# Side-chain replacements in a nanobody against OsmC

The target is the osmotically inducible protein OsmC from the Bacteroidota/Chlorobiota group.

Target sequence: MGNGEAFSPTDLFATSLGICGITTIAIKMKDMDINFDNTAVRVEKHMTTDLPRKVAKVIVEYTFAQRINELYRDTIRKIAESCPVALSISPEVEKVYIYNFPDQLPLRFDFEIISPLSASTFI

Starting nanobody, numbered sequentially: QVQLVESGGGLVQVGGSLRLSCVVSGSIFSDYSAGWYRQAPGKRREMVADIMSDGIAFYAGSVKGRFTISRDNAKKTSYLQMNNVKPEDTGVYYCRLGKSDKYWGQGTQVTVSS

Predicted starting complex, target first:
Amino acid sequence: MGNGEAFSPTDLFATSLGICGITTIAIKMKDMDINFDNTAVRVEKHMTTDLPRKVAKVIVEYTFAQRINELYRDTIRKIAESCPVALSISPEVEKVYIYNFPDQLPLRFDFEIISPLSASTFI
Amino acid sequence: QVQLVESGGGLVQVGGSLRLSCVVSGSIFSDYSAGWYRQAPGKRREMVADIMSDGIAFYAGSVKGRFTISRDNAKKTSYLQMNNVKPEDTGVYYCRLGKSDKYWGQGTQVTVSS
Repeated sequence: MGNGEAFSPTDLFATSLGICGITTIAIKMKDMDINFDNTAVRVEKHMTTDLPRKVAKVIVEYTFAQRINELYRDTIRKIAESCPVALSISPEVEKVYIYNFPDQLPLRFDFEIISPLSASTFI
Repeated sequence: QVQLVESGGGLVQVGGSLRLSCVVSGSIFSDYSAGWYRQAPGKRREMVADIMSDGIAFYAGSVKGRFTISRDNAKKTSYLQMNNVKPEDTGVYYCRLGKSDKYWGQGTQVTVSS
């Protein structure tokens, strides 16, 4: 069976940051000539190495399935990084965002779904 | 029925200024983003500027710093202020509402002469 680690409350915390960002982008820019369909979201949770045990860092990686004109990209980043979850969590949590903008549609390949340790989510 | 009517096109000298207007009939204007596109002969229609319903604006790199998009939701109008125009700005300018193919204007010609 291909199941990874158990899905913990801190996994939900980290995932909510990733989902909030893409959801906020799609809502705010729904009327723009941009297609966010099938955006892959990958989230990595990193816990503190010392006590107290808490989330130290969340890495959010977006991989857009459709070409997005360069002029929208700065605003897309700003909207994602100021989504309601991003604004609500402790500033002590380091947030790292990675954005993959394809030049053309991927023609021969779907994005992989991988384990929770390096999770990818299709949206 | 929703109609979009452009005005303000015409002949303008290099380095000059021109203001385009797009008046939208119907109550839906304030619910949508408003855009301006242009098409030069033999070229694909390209985005020039977009403005979200809340006023956040976007510009093509070729016009950034020279053109300004704005909107007046009470007048159901979007504007494109074109400053320091160049020969490559010549083309038919279309306004658009949202991303639907249904909401395009008929176009207004802008010709930049030296």

Every structure here is modelled, and every verdict on binding is a prediction from the modelled interface rather than a measurement.

## Round 1: S53R/A57P

The S53R/A57P variant, modelled with the target, is seemingly a stronger binder than the start and becomes the current lead. The starting nanobody has no reliable placement to compare against. In CDR2, R53 now sits near the similarly charged target K30, while P57 makes no lasting contact. Proline may stiffen the loop, but these contacts don't explain the gain or say which replacement matters.

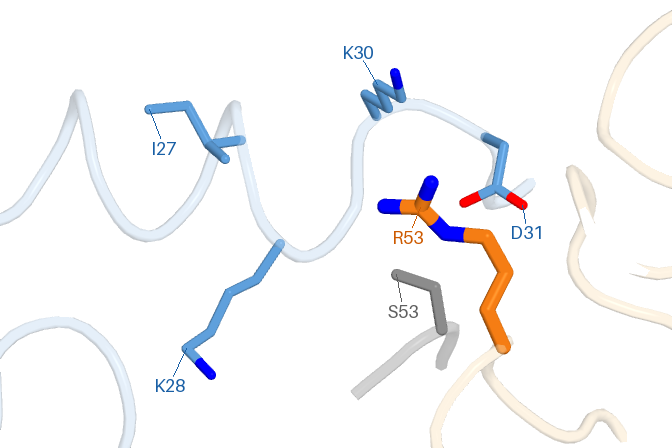
S53R near target I27, K28, K30 and D31, with the old side chain gray, the new one orange and target residues blue. In every panel, a dashed line is a polar contact in that particular model; the text goes by what most predictions agree on, which may be fewer bonds.

## Round 2: S33W/D50T/Y59W

Were the binder to take on S33W/D50T/Y59W, the predicted result would be a large loss of binding, so the lead stays. In the lead, S33 in CDR1 hydrogen-bonds to target D31. In CDR2, D50 rests against target M32 and hydrogen-bonds to Y72, while Y59 grazes target L71. The variant cannot be placed reliably. Tryptophan's bulk and the missing carboxylate are both plausible causes.

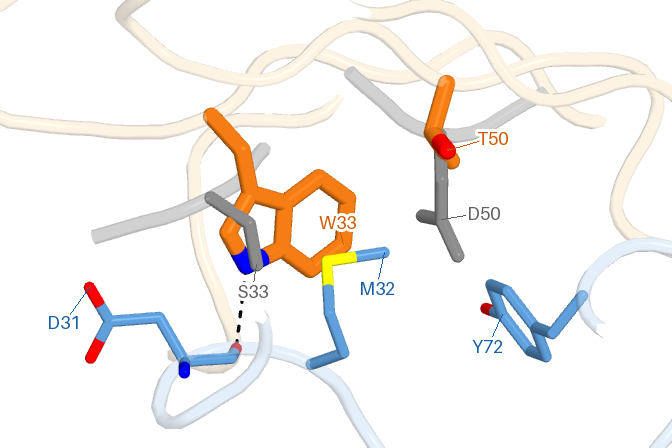
S33W and D50T with target D31, M32 and Y72.

## Round 3: M52L

If M52L is tested, it should come out ahead of the current lead, so it is kept. In CDR2, methionine lies against target K28, M29 and M32, whereas leucine touches only M32. Meanwhile, binder S100 in CDR3 gains hydrogen bonding to target D33. The shorter, branched side chain may let the nanobody settle in a way that brings CDR3 closer.

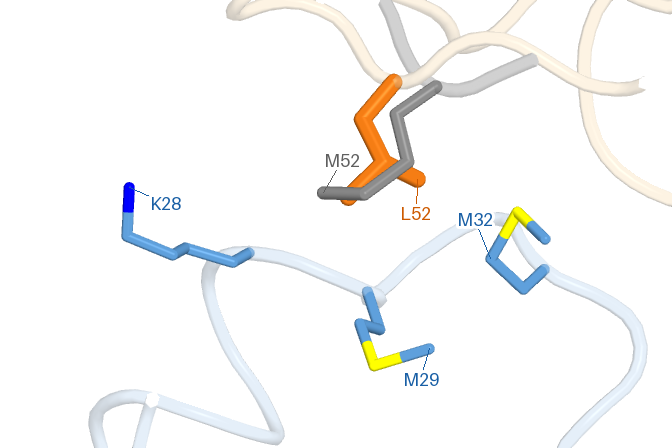
M52L beside target K28, M29 and M32.

## Round 4: R96Y

Now, when it comes to R96Y, predicted binding gets much worse, and the replacement is dropped. R96, at the base of CDR3, only brushes target D31, yet the tyrosine variant has no dependable pose. So light a contact doesn't explain the loss, though arginine may support the loop or offer a helpful positive charge near the aspartate.

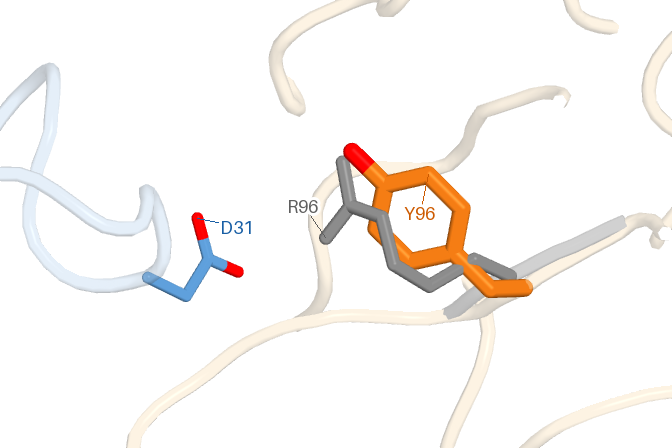
R96Y near target D31, with the variant laid onto the earlier design's pose.

## Round 5: F58T

In the model, the F58T variant looks like a much stronger binder and takes over as the lead. The CDR2 phenylalanine touches target M29, M32, L71, Y72 and T75. Threonine keeps the Y72 contact and hydrogen-bonds to T75.

Around it, binder M47 and D50 come to rest against target Y72, and L52 reaches target K28, although S33 loses its bond to the target D31 backbone. The ring may have been holding the surfaces apart, so that a small polar residue lets its neighbours close in.

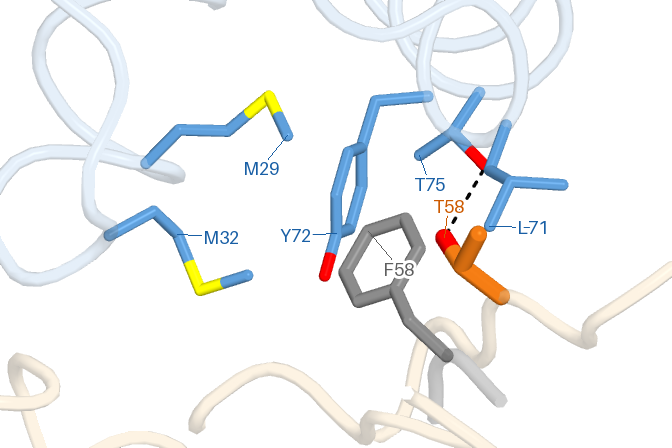
F58T among target M29, M32, L71, Y72 and T75.

## Round 6: R53D

Were the binder to carry R53D, we would expect a loss of binding, so arginine stays. R53 lies along target K30 despite their shared charge and hydrogen-bonds to the target I27 backbone. Aspartate gives this up for a salt bridge with K30. That sounds attractive, but it is short, cannot donate the backbone bond, and may be repelled by nearby target D31.

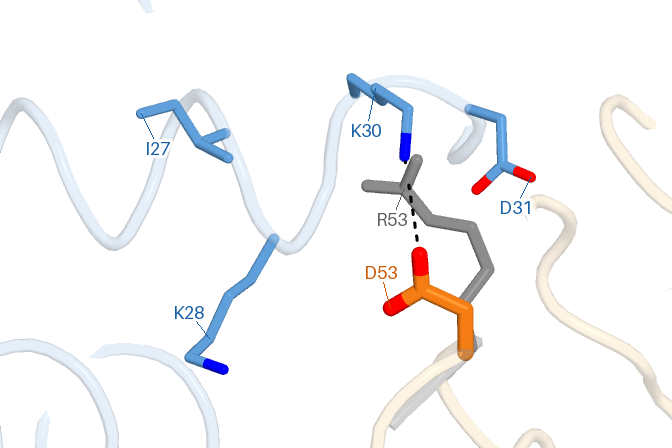
R53D with target I27, K28, K30 and D31.

## Round 7: G98N/S100G

Put to the test, G98N/S100G should fall far behind the current lead, and it is set aside. In CDR3, N98 hydrogen-bonds to the target D31 backbone, where glycine made only slight contact. G100, however, loses serine's bonds to target D33 and just skims D31.

In CDR1, binder Y32 and S33 also lose their hold on target D31. New salt bridges from binder R53 to D31 and binder K64 to target D74, plus a P57 backbone bond to target T75, apparently don't compensate.

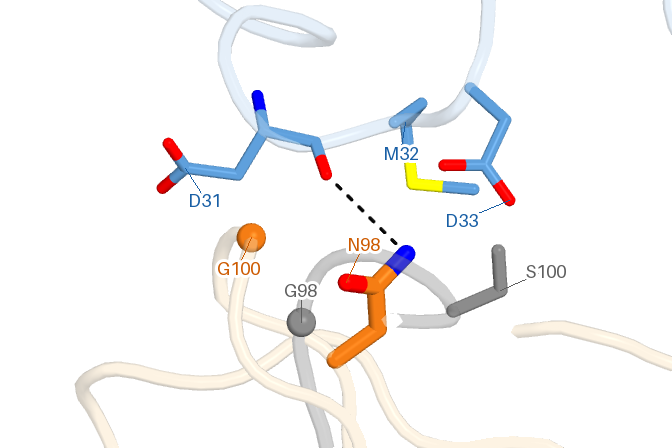
G98N and S100G beside target D31, M32 and D33.

## Round 8: G98N

As for G98N alone, predicted binding gets worse, and the lead is unchanged. Here asparagine leans on target M32 without bonding to D31. Binder Y32 loses target D31, K99 loses target M32, and S100 loses its backbone bond to target D33. In this setting, adding a side chain seems to displace the surrounding loops.

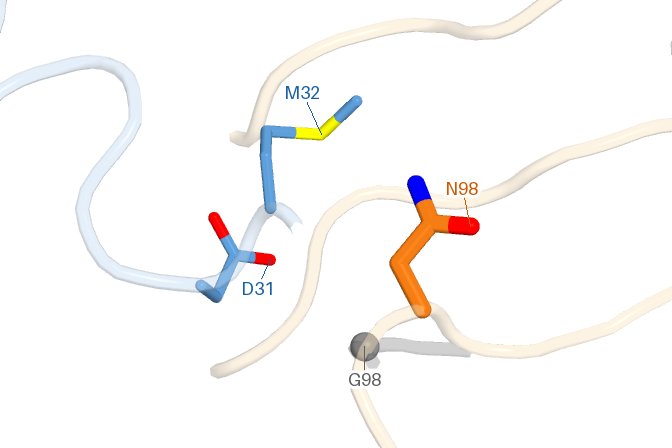
G98N with target D31 and M32.

## Round 9: I28T/S33I

The modelled I28T/S33I variant appears to be a much weaker binder and is not kept. Binder position 28, in CDR1, has no persistent target contact with either residue. I33 swaps serine's hydrogen bonds to target D31 for nonpolar contact with D31 and M32. Binder Y32, D50 and L52 also lose their packing against target D31, Y72 and M29, respectively.

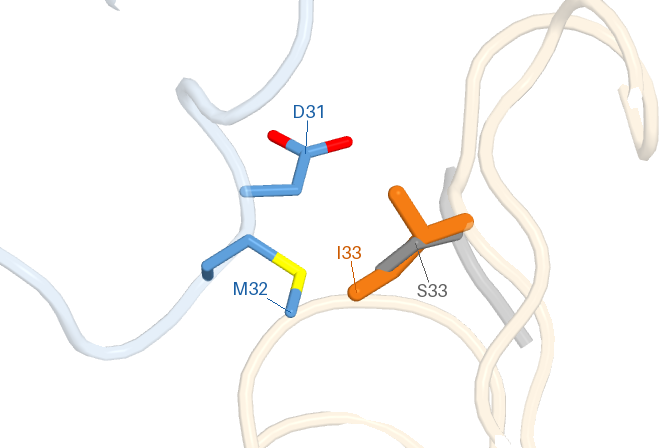
S33I, from the I28T/S33I variant, next to target D31 and M32.

## Round 10: S33I

Were the binder given only S33I, the computed result would again be a large loss of binding, so the lead stands. Isoleucine touches target M32, but the hydrogen bonds to D31 are gone. Binder Y32 slips off D31, and D50 stops packing against target M32 and Y72. The loss therefore doesn't require I28T. With this CDR3, target D31 seems to depend on serine as a partner.

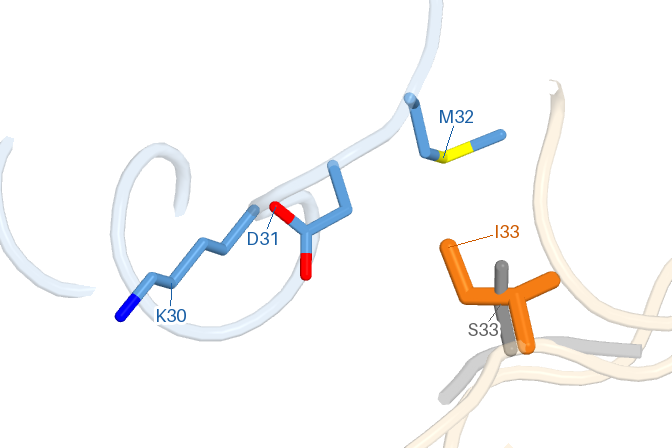
S33I near target K30, D31 and M32.

## Round 11: S33I/G98N/S100G

If S33I/G98N/S100G is tested, it should finish ahead of the current lead, and all three replacements are carried forward. I33 lies against target D31 and M32. N98 hydrogen-bonds to the D31 backbone, and the G100 backbone bonds to D31 in place of serine's bonds to target D33.

Binder R53 gains a salt bridge with D31 and a bond to the target K30 backbone, while binder K102 pairs with D33. Some packing by binder Y32, D50 and L52 is lost.

Both S33I and G98N/S100G are predicted to do badly separately. A likely reading is that the altered CDR3 takes over hydrogen bonding to D31, which frees position 33 to be hydrophobic, while isoleucine supplies packing that the new arrangement needs.

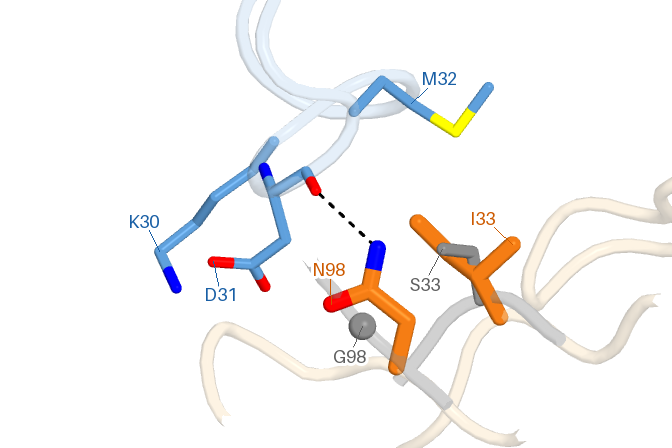
S33I and G98N with target K30, D31 and M32.

## Round 12: I33N

Turning to I33N, predicted binding gets worse, so isoleucine remains. Asparagine keeps contact with target M32 but not D31. Binder G100 loses its bond to D31 and M47 leaves target Y72, although I56 reaches target K28 and the P57 backbone bonds to target T75. This supports the idea that the altered CDR3 prefers a hydrophobic neighbour.

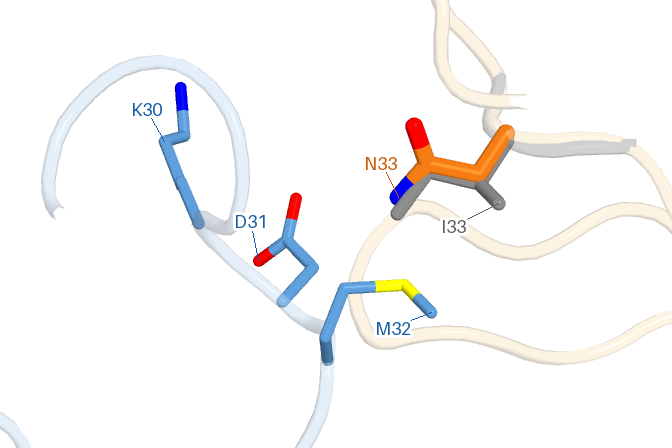
I33N near target K30, D31 and M32, with the old binder laid onto the new pose.

## Round 13: P57F

The P57F variant, modelled with the target, is seemingly a far weaker binder and is discarded. Proline makes only glancing contact with target T75, yet with phenylalanine no trustworthy complex emerges. Proline may be shaping CDR2, or the ring may simply not fit.

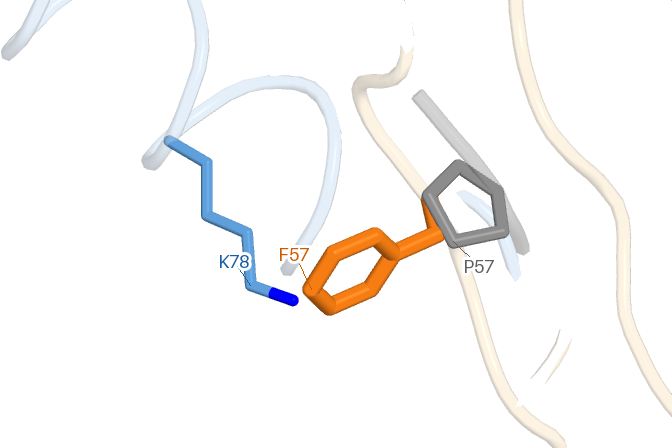
P57F near target K78.

## Round 14: D50F

Were the binder to adopt D50F, the expected result would be weaker binding, so aspartate is retained. D50 both touches and hydrogen-bonds to target Y72. Phenylalanine contacts M32 and Y72 but cannot make that bond. Binder M47 and T58 lose their Y72 contacts and I33 loses target D31, which suggests that the ring crowds out its neighbours.

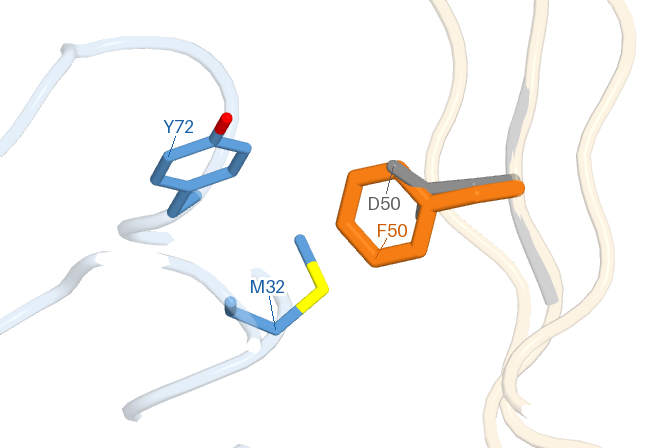
D50F against target M32 and Y72.

## Round 15: R53S/T58I/N98V

If tested, R53S/T58I/N98V should trail the current lead by a wide margin, and none of it is kept. S53 loses arginine's links to target K30 and D31. I58 touches target M32, L71, Y72 and T75 but forfeits the T75 hydrogen bond, and V98 cannot bond to the D31 backbone. Binder M47 also leaves Y72, and D50 loses its bond to it. Each replacement removes a polar interaction, so the blame can't be assigned to any one.

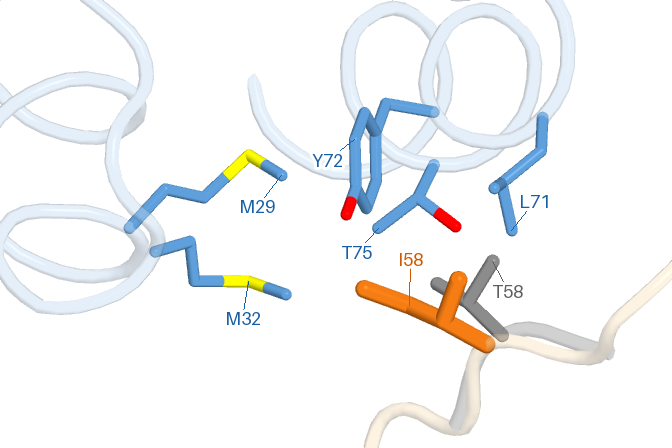
T58I among target M29, M32, L71, Y72 and T75.

## Round 16: R53Q

When it comes to R53Q, computed binding gets worse, and the lead keeps arginine. Glutamine avoids the like charge of target K30 and hydrogen-bonds to D31, but it loses the salt bridge and the bond to the K30 backbone. Binder K99 gains contact with D31, while G100 loses its bond there. Arginine's reach and charge appear to outweigh any repulsion from the lysine.

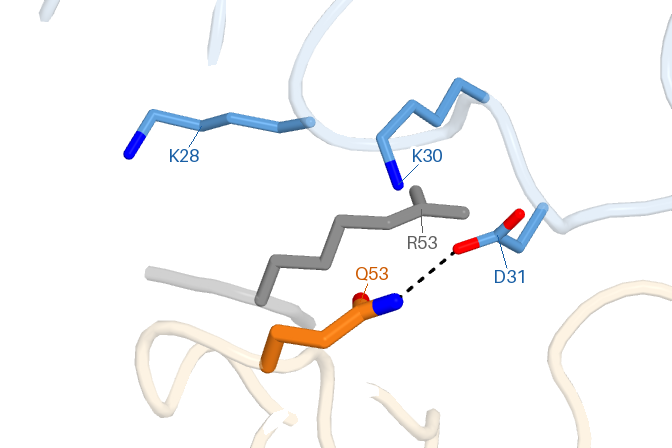
R53Q with target K28, K30 and D31.

## Round 17: D50L/Y59D/N98I

Modelled in the complex, the D50L/Y59D/N98I variant looks like a much weaker binder and is not adopted. L50 only skims target M32 and Y72, without aspartate's hydrogen bond. D59 grazes target L71 just as tyrosine did, and I98 touches target D31 without bonding to its backbone.

Binder I33, M47 and L52 lose packing, although the P57 backbone bonds to target T75. The missing hydrogen bonds at 50 and 98 are plausible causes, but neither is isolated here.

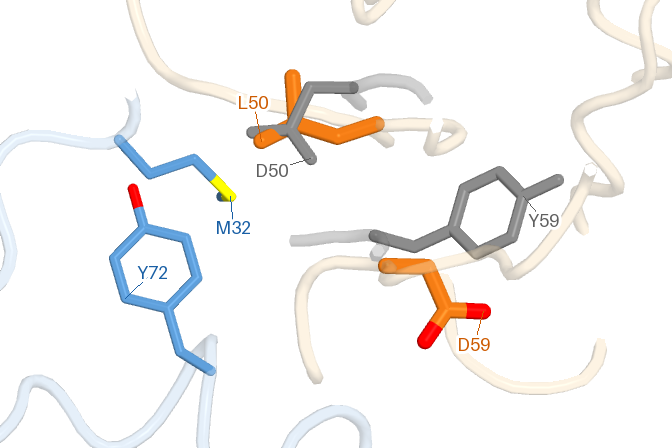
D50L and Y59D with target M32 and Y72.

## What this target wants

The best design is the round 11 lead, S33I/M52L/S53R/A57P/F58T/G98N/S100G. It has a confidently modelled interface and is predicted to bind far better than the start.

Final sequence: QVQLVESGGGLVQVGGSLRLSCVVSGSIFSDYIAGWYRQAPGKRREMVADILRDGIPTYAGSVKGRFTISRDNAKKTSYLQMNNVKPEDTGVYYCRLNKGDKYWGQGTQVTVSS

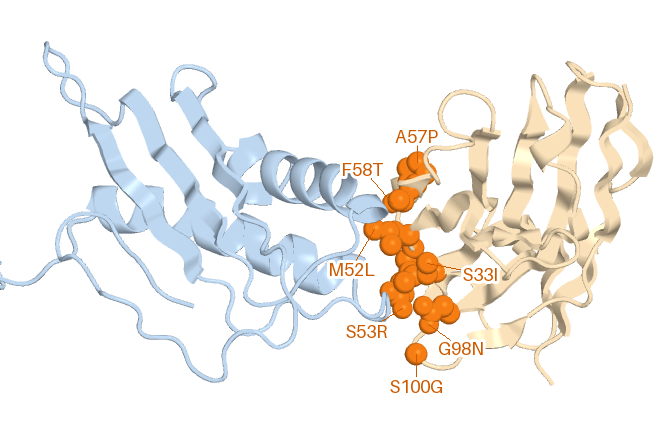
The whole final complex, with the target pale blue, the binder pale orange and side chains that differ from the start as orange spheres.

Around the target's K30–D33 loop, the predictions favor polar partners backed by hydrophobic packing. Binder R53, N98 and the G100 backbone engage D31, and K102 pairs with D33. Binder I33 and L52 cover target M32, while D54 forms a salt bridge with the adjoining helical K28. I33, N98 and G100 are favored as a set, since every subset tried is predicted to weaken binding.

Along the helix carrying target L71, Y72, T75 and I79, the predictions favor small hydrogen-bonding side chains: binder D50 for Y72 and T58 for T75. Framework M47 adds nonpolar contact with L71 and Y72, and binder I56 does so with I79.

They disfavor aromatic rings at binder positions 50, 57, 58 and 96, and trading R53 for an acidic or neutral residue. Binder P57 and R96 are best left alone despite their slight contact, and a replacement that touches more of the target should be judged by what its neighbours lose.